The target is a metallophosphoesterase family protein from Clostridium.

Target sequence: MKLGIISDTHGVLRNEVIENLNGCDYIIHGGDVGGKEIIDNLRNIAGTIVVKGNNDKDPWGCTLPKSKKVNLDDFVVYVVHDKKDIEYEKLDDVNIVVYGHSHKYNEENYRGITFINPGSCGRRRFSLPLTMAIVKGDKDNISVEKIILE

Starting minibinder sequence: QGLEKLSPEQFVRYFYEALSDYSEEEREQSFEFFKKLVEAAKRGEEEAYINKILRRQDDEDMRKLTRRMVRKFRRKVREKLREQ

Modelled complex:
């Protein structure tokens, strides 16, 4: 299975992001989307899971869940925008935790769970790089690829 | 005019003093930009580097924020160097 992991688009969906998401079975968006249009475009590529970021304050954004736990065939994924809001009691049987907020790419493993902040792939902030992640494999063999966008 | 004179220790101290009224997130996200700004200043490239970063920004709000933070940092550095 192949997952596209992005976050913090803030209303910008770049062509290079779309190109890297092609062929993904699912897309995970960590929040701070910047409008329904972004998710509509992602859903033209693959089934897209999305949570509310702190800047998703429009009427559509207010309909988004703060966190979501989903079973995606080969993976159990938990998504929340801010790492501080993780509901640790819900992480039983979770393989991957996706978060965002900081716009800084981070990847770590804790107690057999892979935690990924894909960084931001949307708007440039100061000198921060734009990034995303691709996850391949299954619950027993997780491979994470960081992609640095130009 | 000032930034080129900073030691690494002075940079960290003056950065946090200058931007103390910004959020922790704003300081964290801008730290490497200001570090590179000081490095560019040492090469005589300070303004070119600022303009490069401003041109890559996607919206005017982000450019305005960046300009305000740069002005505040420059002012703090000038103030501190005069006190020496």
């Amino acid at each position: 299975m192949k997952l596209g992991i992005i976050s913090d688009t803030h209303g910008v969906l770049r062509n290079e992001v779309i190109e890297n998401l092609n062929g993904c079975d699912y897309i995970i968006h960590g929040g701070d989307v910047g409008g329904k249009e972004i998710i509509d475009n992602l859903r033209n590529i693959a089934g897209t899971i999305v949570v509310k970021g702190n800047n998703d304050k429009d009427p559509w954004g207010c309909t988004l869940p703060k966190s979501k736990k989903v079973n995606l065939d080969d993976f159990v994924v938990y998504v929340v925008h801010d790492k501080k809001d993780i509901e640790y009691e819900k992480l039983d049987d979770v393989n991957i935790v996706v978060y965002g907020h900081s716009h800084k790419y981070n990847e770590e493993n804790y107690r057999g769970i892979t935690f990924i902040n894909p960084g931001s792939c949307g708007r440039r902030r100061f000198s921060l790089p734009l990034t995303m992640a691709i996850v391949k494999g299954d619950k027993d063999n997780i491979s994470v690829e960081k992609i640095i966008l130009e | 005019q000032g930034l080129e004179k900073l030691s690494p220790e002075q940079f960290v101290r003056y950065f946090y003093e200058a931007l103390s009224d910004y959020s922790e997130e704003e300081r964290e996200q801008s730290f490497e930009f200001f570090k590179k700004l000081v490095e560019a200043a040492k090469r005589g490239e300070e303004e070119a580097y600022i303009n490069k970063i401003l041109r890559r920004q996607d919206d005017e709000d982000m450019r305005k924020l960046t300009r305000r933070m740069v002005r505040k940092f420059r002012r703090k550095v000038r103030e501190k160097l005069r006190e020496q």

Every structure and every change in binding described here is a computed prediction, not a measurement.

## Step 1: Position 30

What does S30W, in the binder's second helix, do to the starting design?

Result: Predicted affinity decreases sharply. The binder's Ser30 rests against the target's Phe126, whereas the tryptophan variant has no reliably modelled bound position. A bulky indole ring may not fit where the small serine sits. The starting design remains the best design so far.

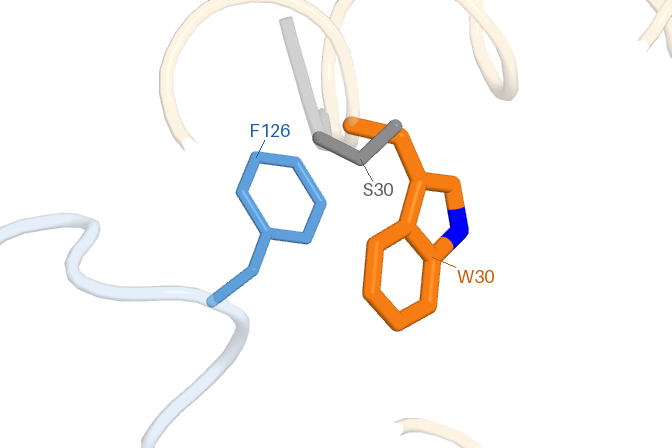
S30W beside the target's Phe126, with the old side chain in gray, the new one in orange and target residues in blue. The close-ups each come from a single predicted structure, whose polar contacts are dashed; the text counts only contacts that most of the models share.

## Step 2: Positions 30, 57 and 58

How does the binder fare with S30V plus two loop substitutions, Q57Y and D58E?

Result: It comes out far behind in the prediction. Besides altering position 30, this step replaces Gln57, which only grazes the target, and Asp58, which forms a salt bridge with the target's Arg14 and a hydrogen bond to its Arg124 backbone. The variant's placement is uncertain, and no single substitution can be blamed.

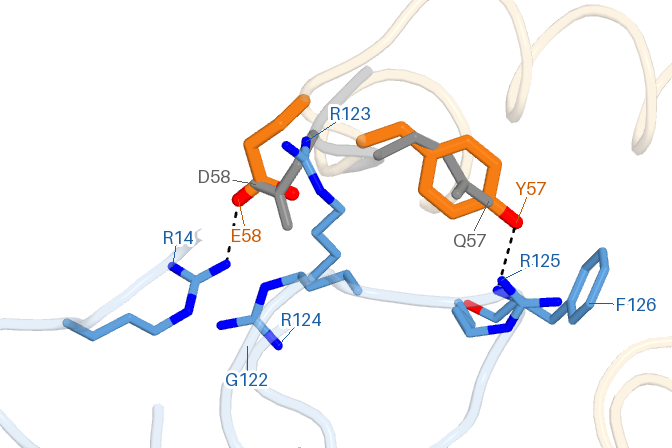
D58E and Q57Y near the target's Arg14 and the stretch from Gly122 to Phe126.

## Step 3: Positions 56 and 59

What happens with R56T in the third helix and D59K in the following loop?

Result: Predicted affinity decreases greatly, and no dependable complex emerges. The binder's Arg56 lies against the like-charged target residue Arg124, while its Asp59 pairs with the target's Arg123. Threonine removes a possible repulsion but offers less packing surface, and lysine may turn an attraction into a repulsion. Either could contribute.

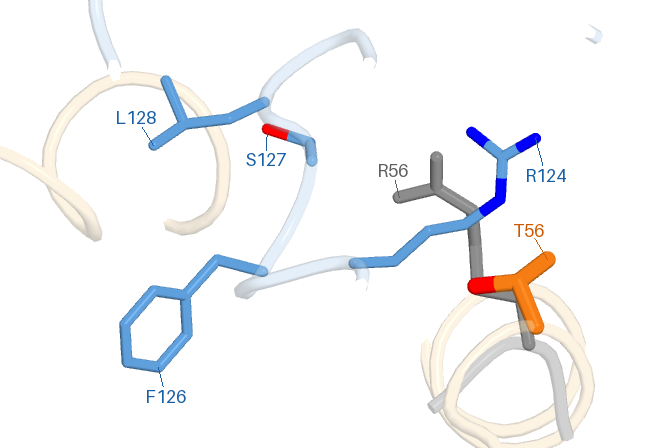
R56T with the target's Arg124, Phe126, Ser127 and Leu128.

## Step 4: Positions 30, 56 and 62

What is the effect of combining S30A, R56K and M62Q?

Result: The variant comes out behind in the prediction, with an unsettled binding position. Met62, in the binder's fourth helix, lies against the target's Arg125 and Phe126, and polar glutamine may cover that ring less well. Alanine also removes the hydroxyl at 30, and lysine keeps the positive charge at 56, so the cause is not isolated.

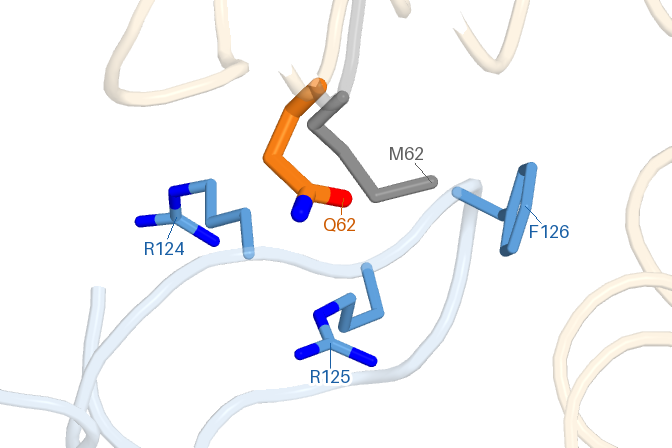
M62Q next to the target's Arg124, Arg125 and Phe126.

## Step 5: Positions 29 and 56

How do Q29E, in the second helix, and R56A affect binding?

Result: Predicted affinity decreases steeply. The binder's Gln29 hydrogen bonds to the target's Arg125 and Ser102 backbone and touches its Phe126 and Leu128. A charge may be costly beside those nonpolar groups, while alanine at 56 offers little to the target's Arg124. Without a trustworthy modelled complex, both explanations are tentative.

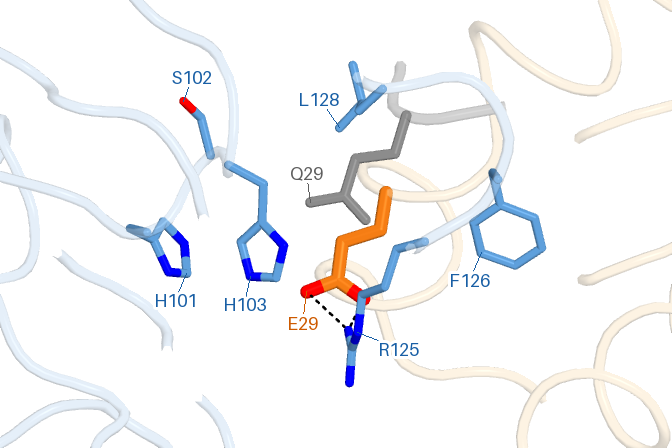
Q29E among the target's His101, Ser102, His103, Arg125, Phe126 and Leu128.

## Step 6: Position 30

What does S30P do?

Result: Predicted affinity is essentially unchanged. The binder's Pro30 meets the target's Phe126 as serine does, and its Glu25 moves near the like-charged target residue Asp82. The serine hydroxyl seems dispensable, and proline may be compact enough to fit. The starting design is still the best design so far.

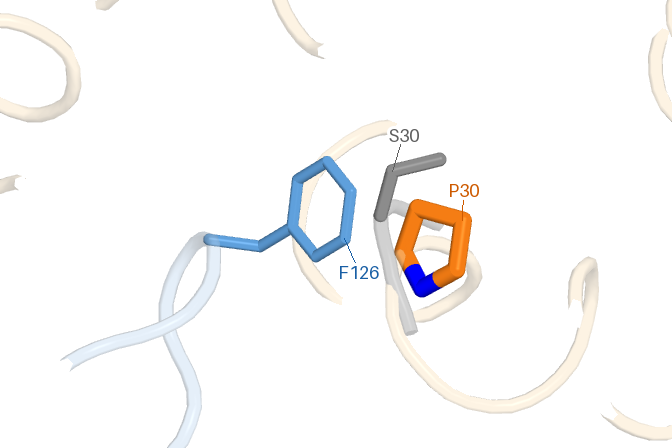
S30P beside the target's Phe126.

## Step 7: Position 28

How does the binder respond to E28P in its second helix?

Result: It comes out behind in the prediction. The binder's Glu28 engages the target's Lys104 through packing, a salt bridge and a backbone hydrogen bond. Proline has no charge and can distort a helix, either of which might explain why the variant cannot be placed with confidence.

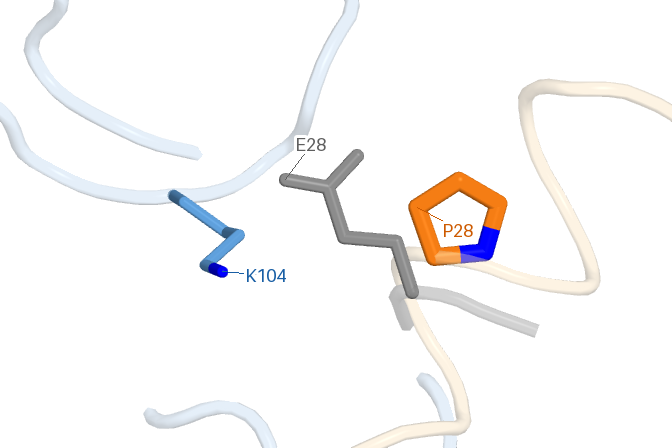
E28P next to the target's Lys104.

## Step 8: Position 30

What follows from S30D?

Result: A large decrease in predicted affinity, with no clear bound arrangement. Aspartate is fairly small, so bulk is probably not the only constraint here. Pressing a carboxylate against the target's Phe126 may strip away its water without supplying a partner.

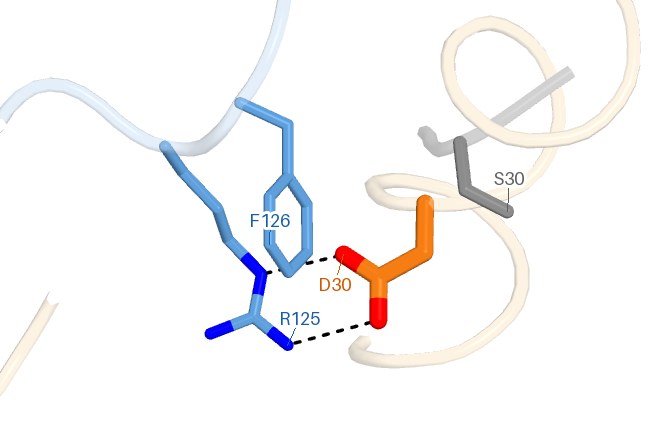
S30D near the target's Arg125 and Phe126.

## Step 9: Position 30

What about S30Y?

Result: This variant falls far behind in the prediction, and its position on the target is unresolved. Aromatic rings often pack well together, but tyrosine, like tryptophan, probably needs more room than serine occupies beside the target's Phe126.

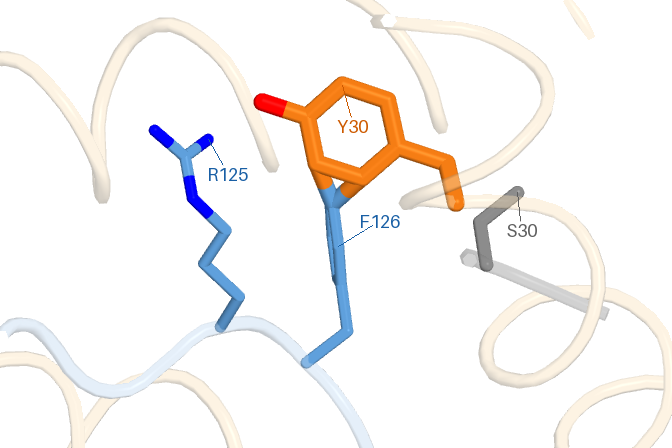
S30Y near the target's Arg125 and Phe126.

## Step 10: Positions 30 and 33

What do S30V and F33S, a turn apart in the second helix, do together?

Result: Predicted affinity decreases heavily, leaving no reliable complex. The binder's Phe33 lies against the target's Phe126 and Ser127, with a backbone hydrogen bond to the latter. Serine gives up most of that nonpolar surface, though branched valine at 30 could also be responsible.

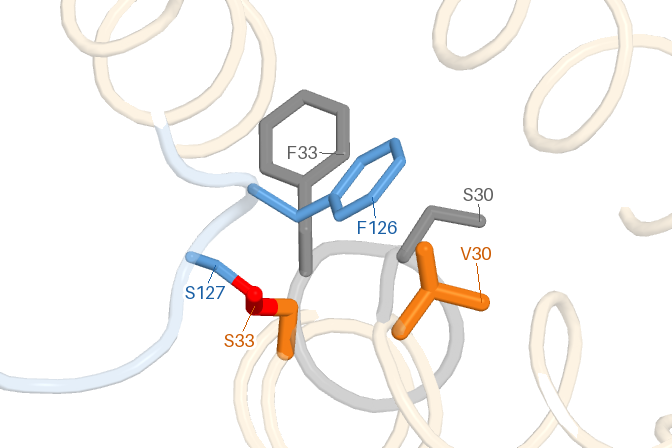
F33S and S30V with the target's Phe126 and Ser127.

## Step 11: Position 56

What does R56Y do in the third helix?

Result: Predicted affinity increases greatly. Arginine here puts a positive charge beside the target's Arg124. Tyrosine keeps the packing on Arg124, extends it to the target's Phe126 and Ser127, and hydrogen bonds to the Leu128 backbone. The binder's Gln57 also settles against the target's Arg125 and Phe126, hydrogen bonding to the latter's backbone.

The gain likely comes from replacing a repelling charge with a ring that packs broadly and ends in a hydroxyl. This variant becomes the best design so far.

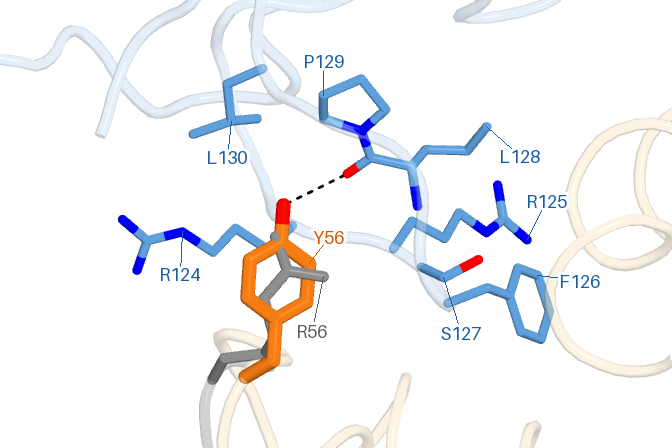
R56Y alongside the target's loop from Arg124 to Leu130.

## Step 12: Positions 32, 58 and 66

With Tyr56 in place, what do E32D (second helix), D58E (loop) and T66I (fourth helix) do?

Result: The variant comes out ahead in the prediction. The binder's longer Glu58 keeps the salt bridge to the target's Arg14 and adds one to Arg124, though aspartate's hydrogen bond to that backbone goes. Its Ile66 sits against the target's Phe126, which threonine only brushes in the preceding design. Asp32, like the glutamate it replaces, makes only light contact.

Elsewhere, the binder's Glu25 trades packing on the target's His101 for a salt bridge with Arg125. The binder's Glu28 and Tyr56 lose packing on the target's Lys104 and Ser127, respectively. Better charge pairing and nonpolar coverage plausibly outweigh these losses, but the substitutions cannot be separated. All three carry forward in the best design so far.

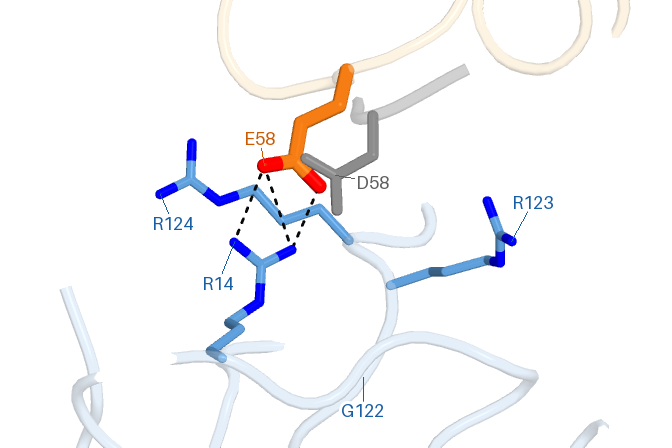
D58E with the target's Arg14, Gly122, Arg123 and Arg124.

## Step 13: Positions 29 and 36

What happens when Q29L and K36E are added in the second helix?

Result: Predicted affinity increases. The binder's Leu29 keeps glutamine's packing on the target's His103, Phe126 and Leu128 while giving up a hydrogen bond to Arg125. Its Glu36 hydrogen bonds to the target's Ser127, where lysine has no lasting contact. A salt bridge from the binder's Glu24 to the target's Lys84 disappears.

Leucine may suit its largely nonpolar neighbours, and glutamate may suit this positively charged region, but neither is tested alone. Both join the best design so far.

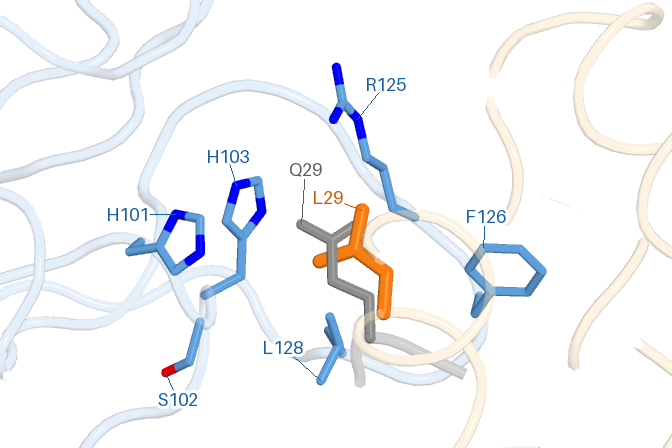
Q29L among the target's His101, Ser102, His103, Arg125, Phe126 and Leu128.

## Step 14: Positions 29, 56 and 58

How does that design fare with L29R, Y56A and E58Y?

Result: It comes out far behind in the prediction. The binder's Arg29 retains leucine's packing and hydrogen bonds to the target's His101 backbone, but brings positive charge near its Arg125. Alanine at 56 loses tyrosine's hydrogen bonds and hardly reaches the target. Tyrosine at 58 swaps the salt bridges for packing on the target's Val12 and Arg123. New contacts from the binder's Glu25 and Asp59 apparently cannot compensate, and the best design so far stands.

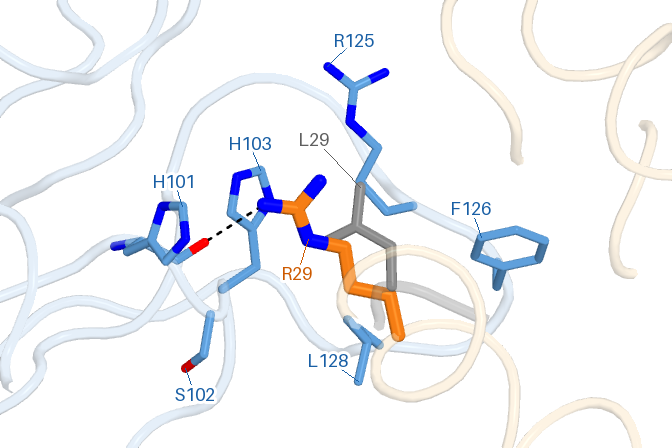
L29R among the target's His101, Ser102, His103, Arg125, Phe126 and Leu128.

## Step 15: Positions 26, 33 and 49

What is the effect of E26K and F33I in the second helix with Y49W in the third?

Result: Predicted affinity decreases sharply. Binder positions 26 and 49 have little target contact before or after. The binder's Ile33 still meets the target's Phe126 and Ser127 but lacks phenylalanine's backbone hydrogen bond.

Although the binder's Tyr56 and Gln57 gain packing, its Leu29, Asp32 and Glu36 lose their links to the target's His103, Lys104 and Ser127, respectively. This suggests the second helix sits less well, without showing which substitution is responsible.

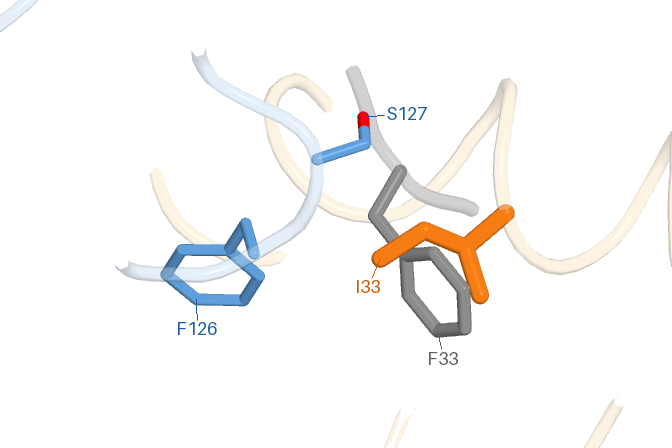
F33I beside the target's Phe126 and Ser127.

## Step 16: Positions 33 and 56

What do the ring swaps F33W and Y56H do?

Result: The prediction puts this variant far behind. The binder's Trp33 keeps the target's Phe126 but loses Ser127. Its His56 keeps only the packing on the target's Arg124, without tyrosine's hydrogen bonds. The binder's Leu29 and Glu36 also lose their contacts with the target's Phe126 and Ser127, respectively, though its Asp59 pairs with the target's Arg123. Ring size and reach seem to matter at one or both positions.

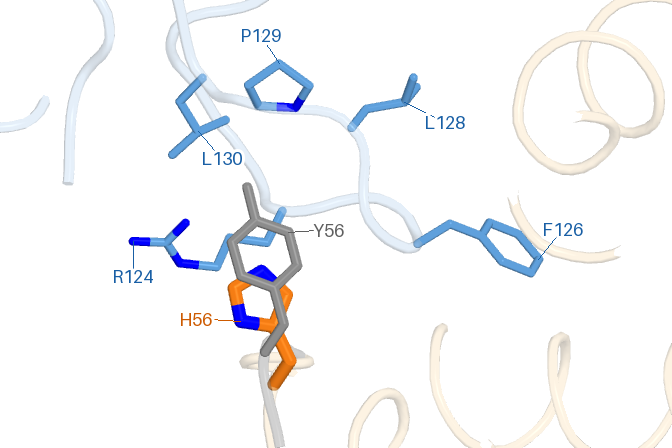
Y56H with the target's Arg124, Phe126, Leu128, Pro129 and Leu130.

## Step 17: Positions 30 and 33

What happens with S30R and F33I together?

Result: Predicted affinity decreases greatly, and no convincing complex is modelled. Both binder positions normally touch the target's Phe126. Arginine brings bulk and charge to an apparently tight spot, while isoleucine removes an aromatic ring. Either or both could account for the loss.

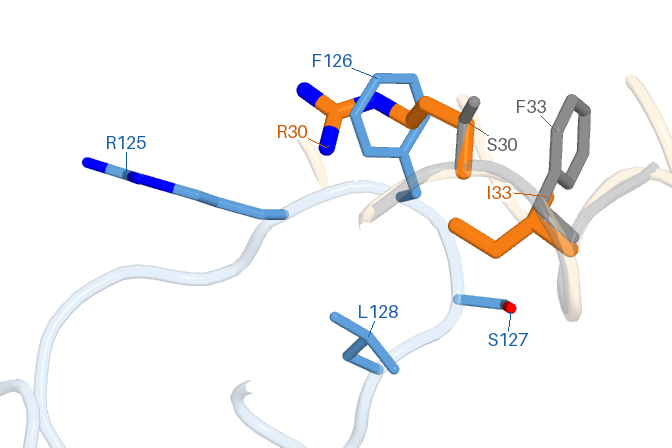
F33I and S30R laid onto the earlier design's pose, near the target's Arg125, Phe126, Ser127 and Leu128.

## The overall best design

The best design comes from step 13 and carries Q29L, E32D, K36E, R56Y, D58E and T66I. It comes out far ahead of the starting design in the prediction, with a confidently modelled interface.

Final sequence: QGLEKLSPEQFVRYFYEALSDYSEEERELSFDFFKELVEAAKRGEEEAYINKILRYQEDEDMRKLIRRMVRKFRRKVREKLREQ

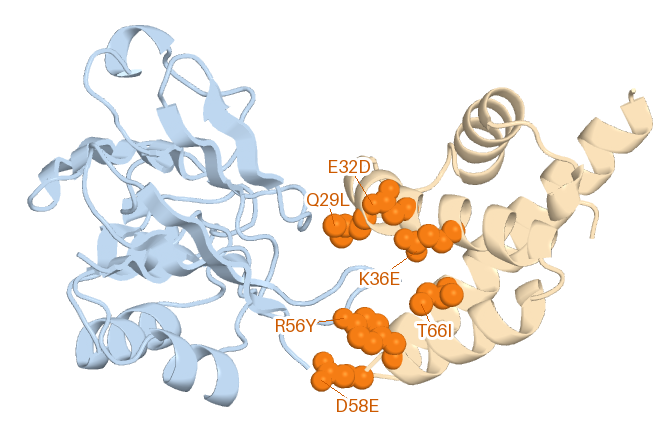
The whole final complex, with the target in pale blue, the binder in pale orange and side chains that differ from the start as orange spheres.

## What this target wants

The predictions favor a largely nonpolar surround for the target's Phe126, supplied by the binder's Leu29, Phe33, Ile53, Tyr56, Met62, Ile66 and Met69. Tyrosine at 56 has the clearest support, combining broad packing with hydrogen bonds to the target's backbone, and the binder's neighbouring Gln57 adds another. Binder position 30 does best with a compact, uncharged residue, either serine or proline.

Around this core, the predictions favor acidic binder residues: Glu58 for the target's Arg14 and Arg124, Glu25 for its Arg125, Asp32 for its Lys104, and Glu36 for a hydrogen bond to its Ser127. The substitutions at 29, 32, 36, 58 and 66 are supported only in combination.

The predictions argue against large rings or aspartate at binder position 30, and against proline at 28. Less conclusively, they also disfavor replacing the binder's Phe33, shortening its Tyr56, or placing positive charge beside the target's arginines.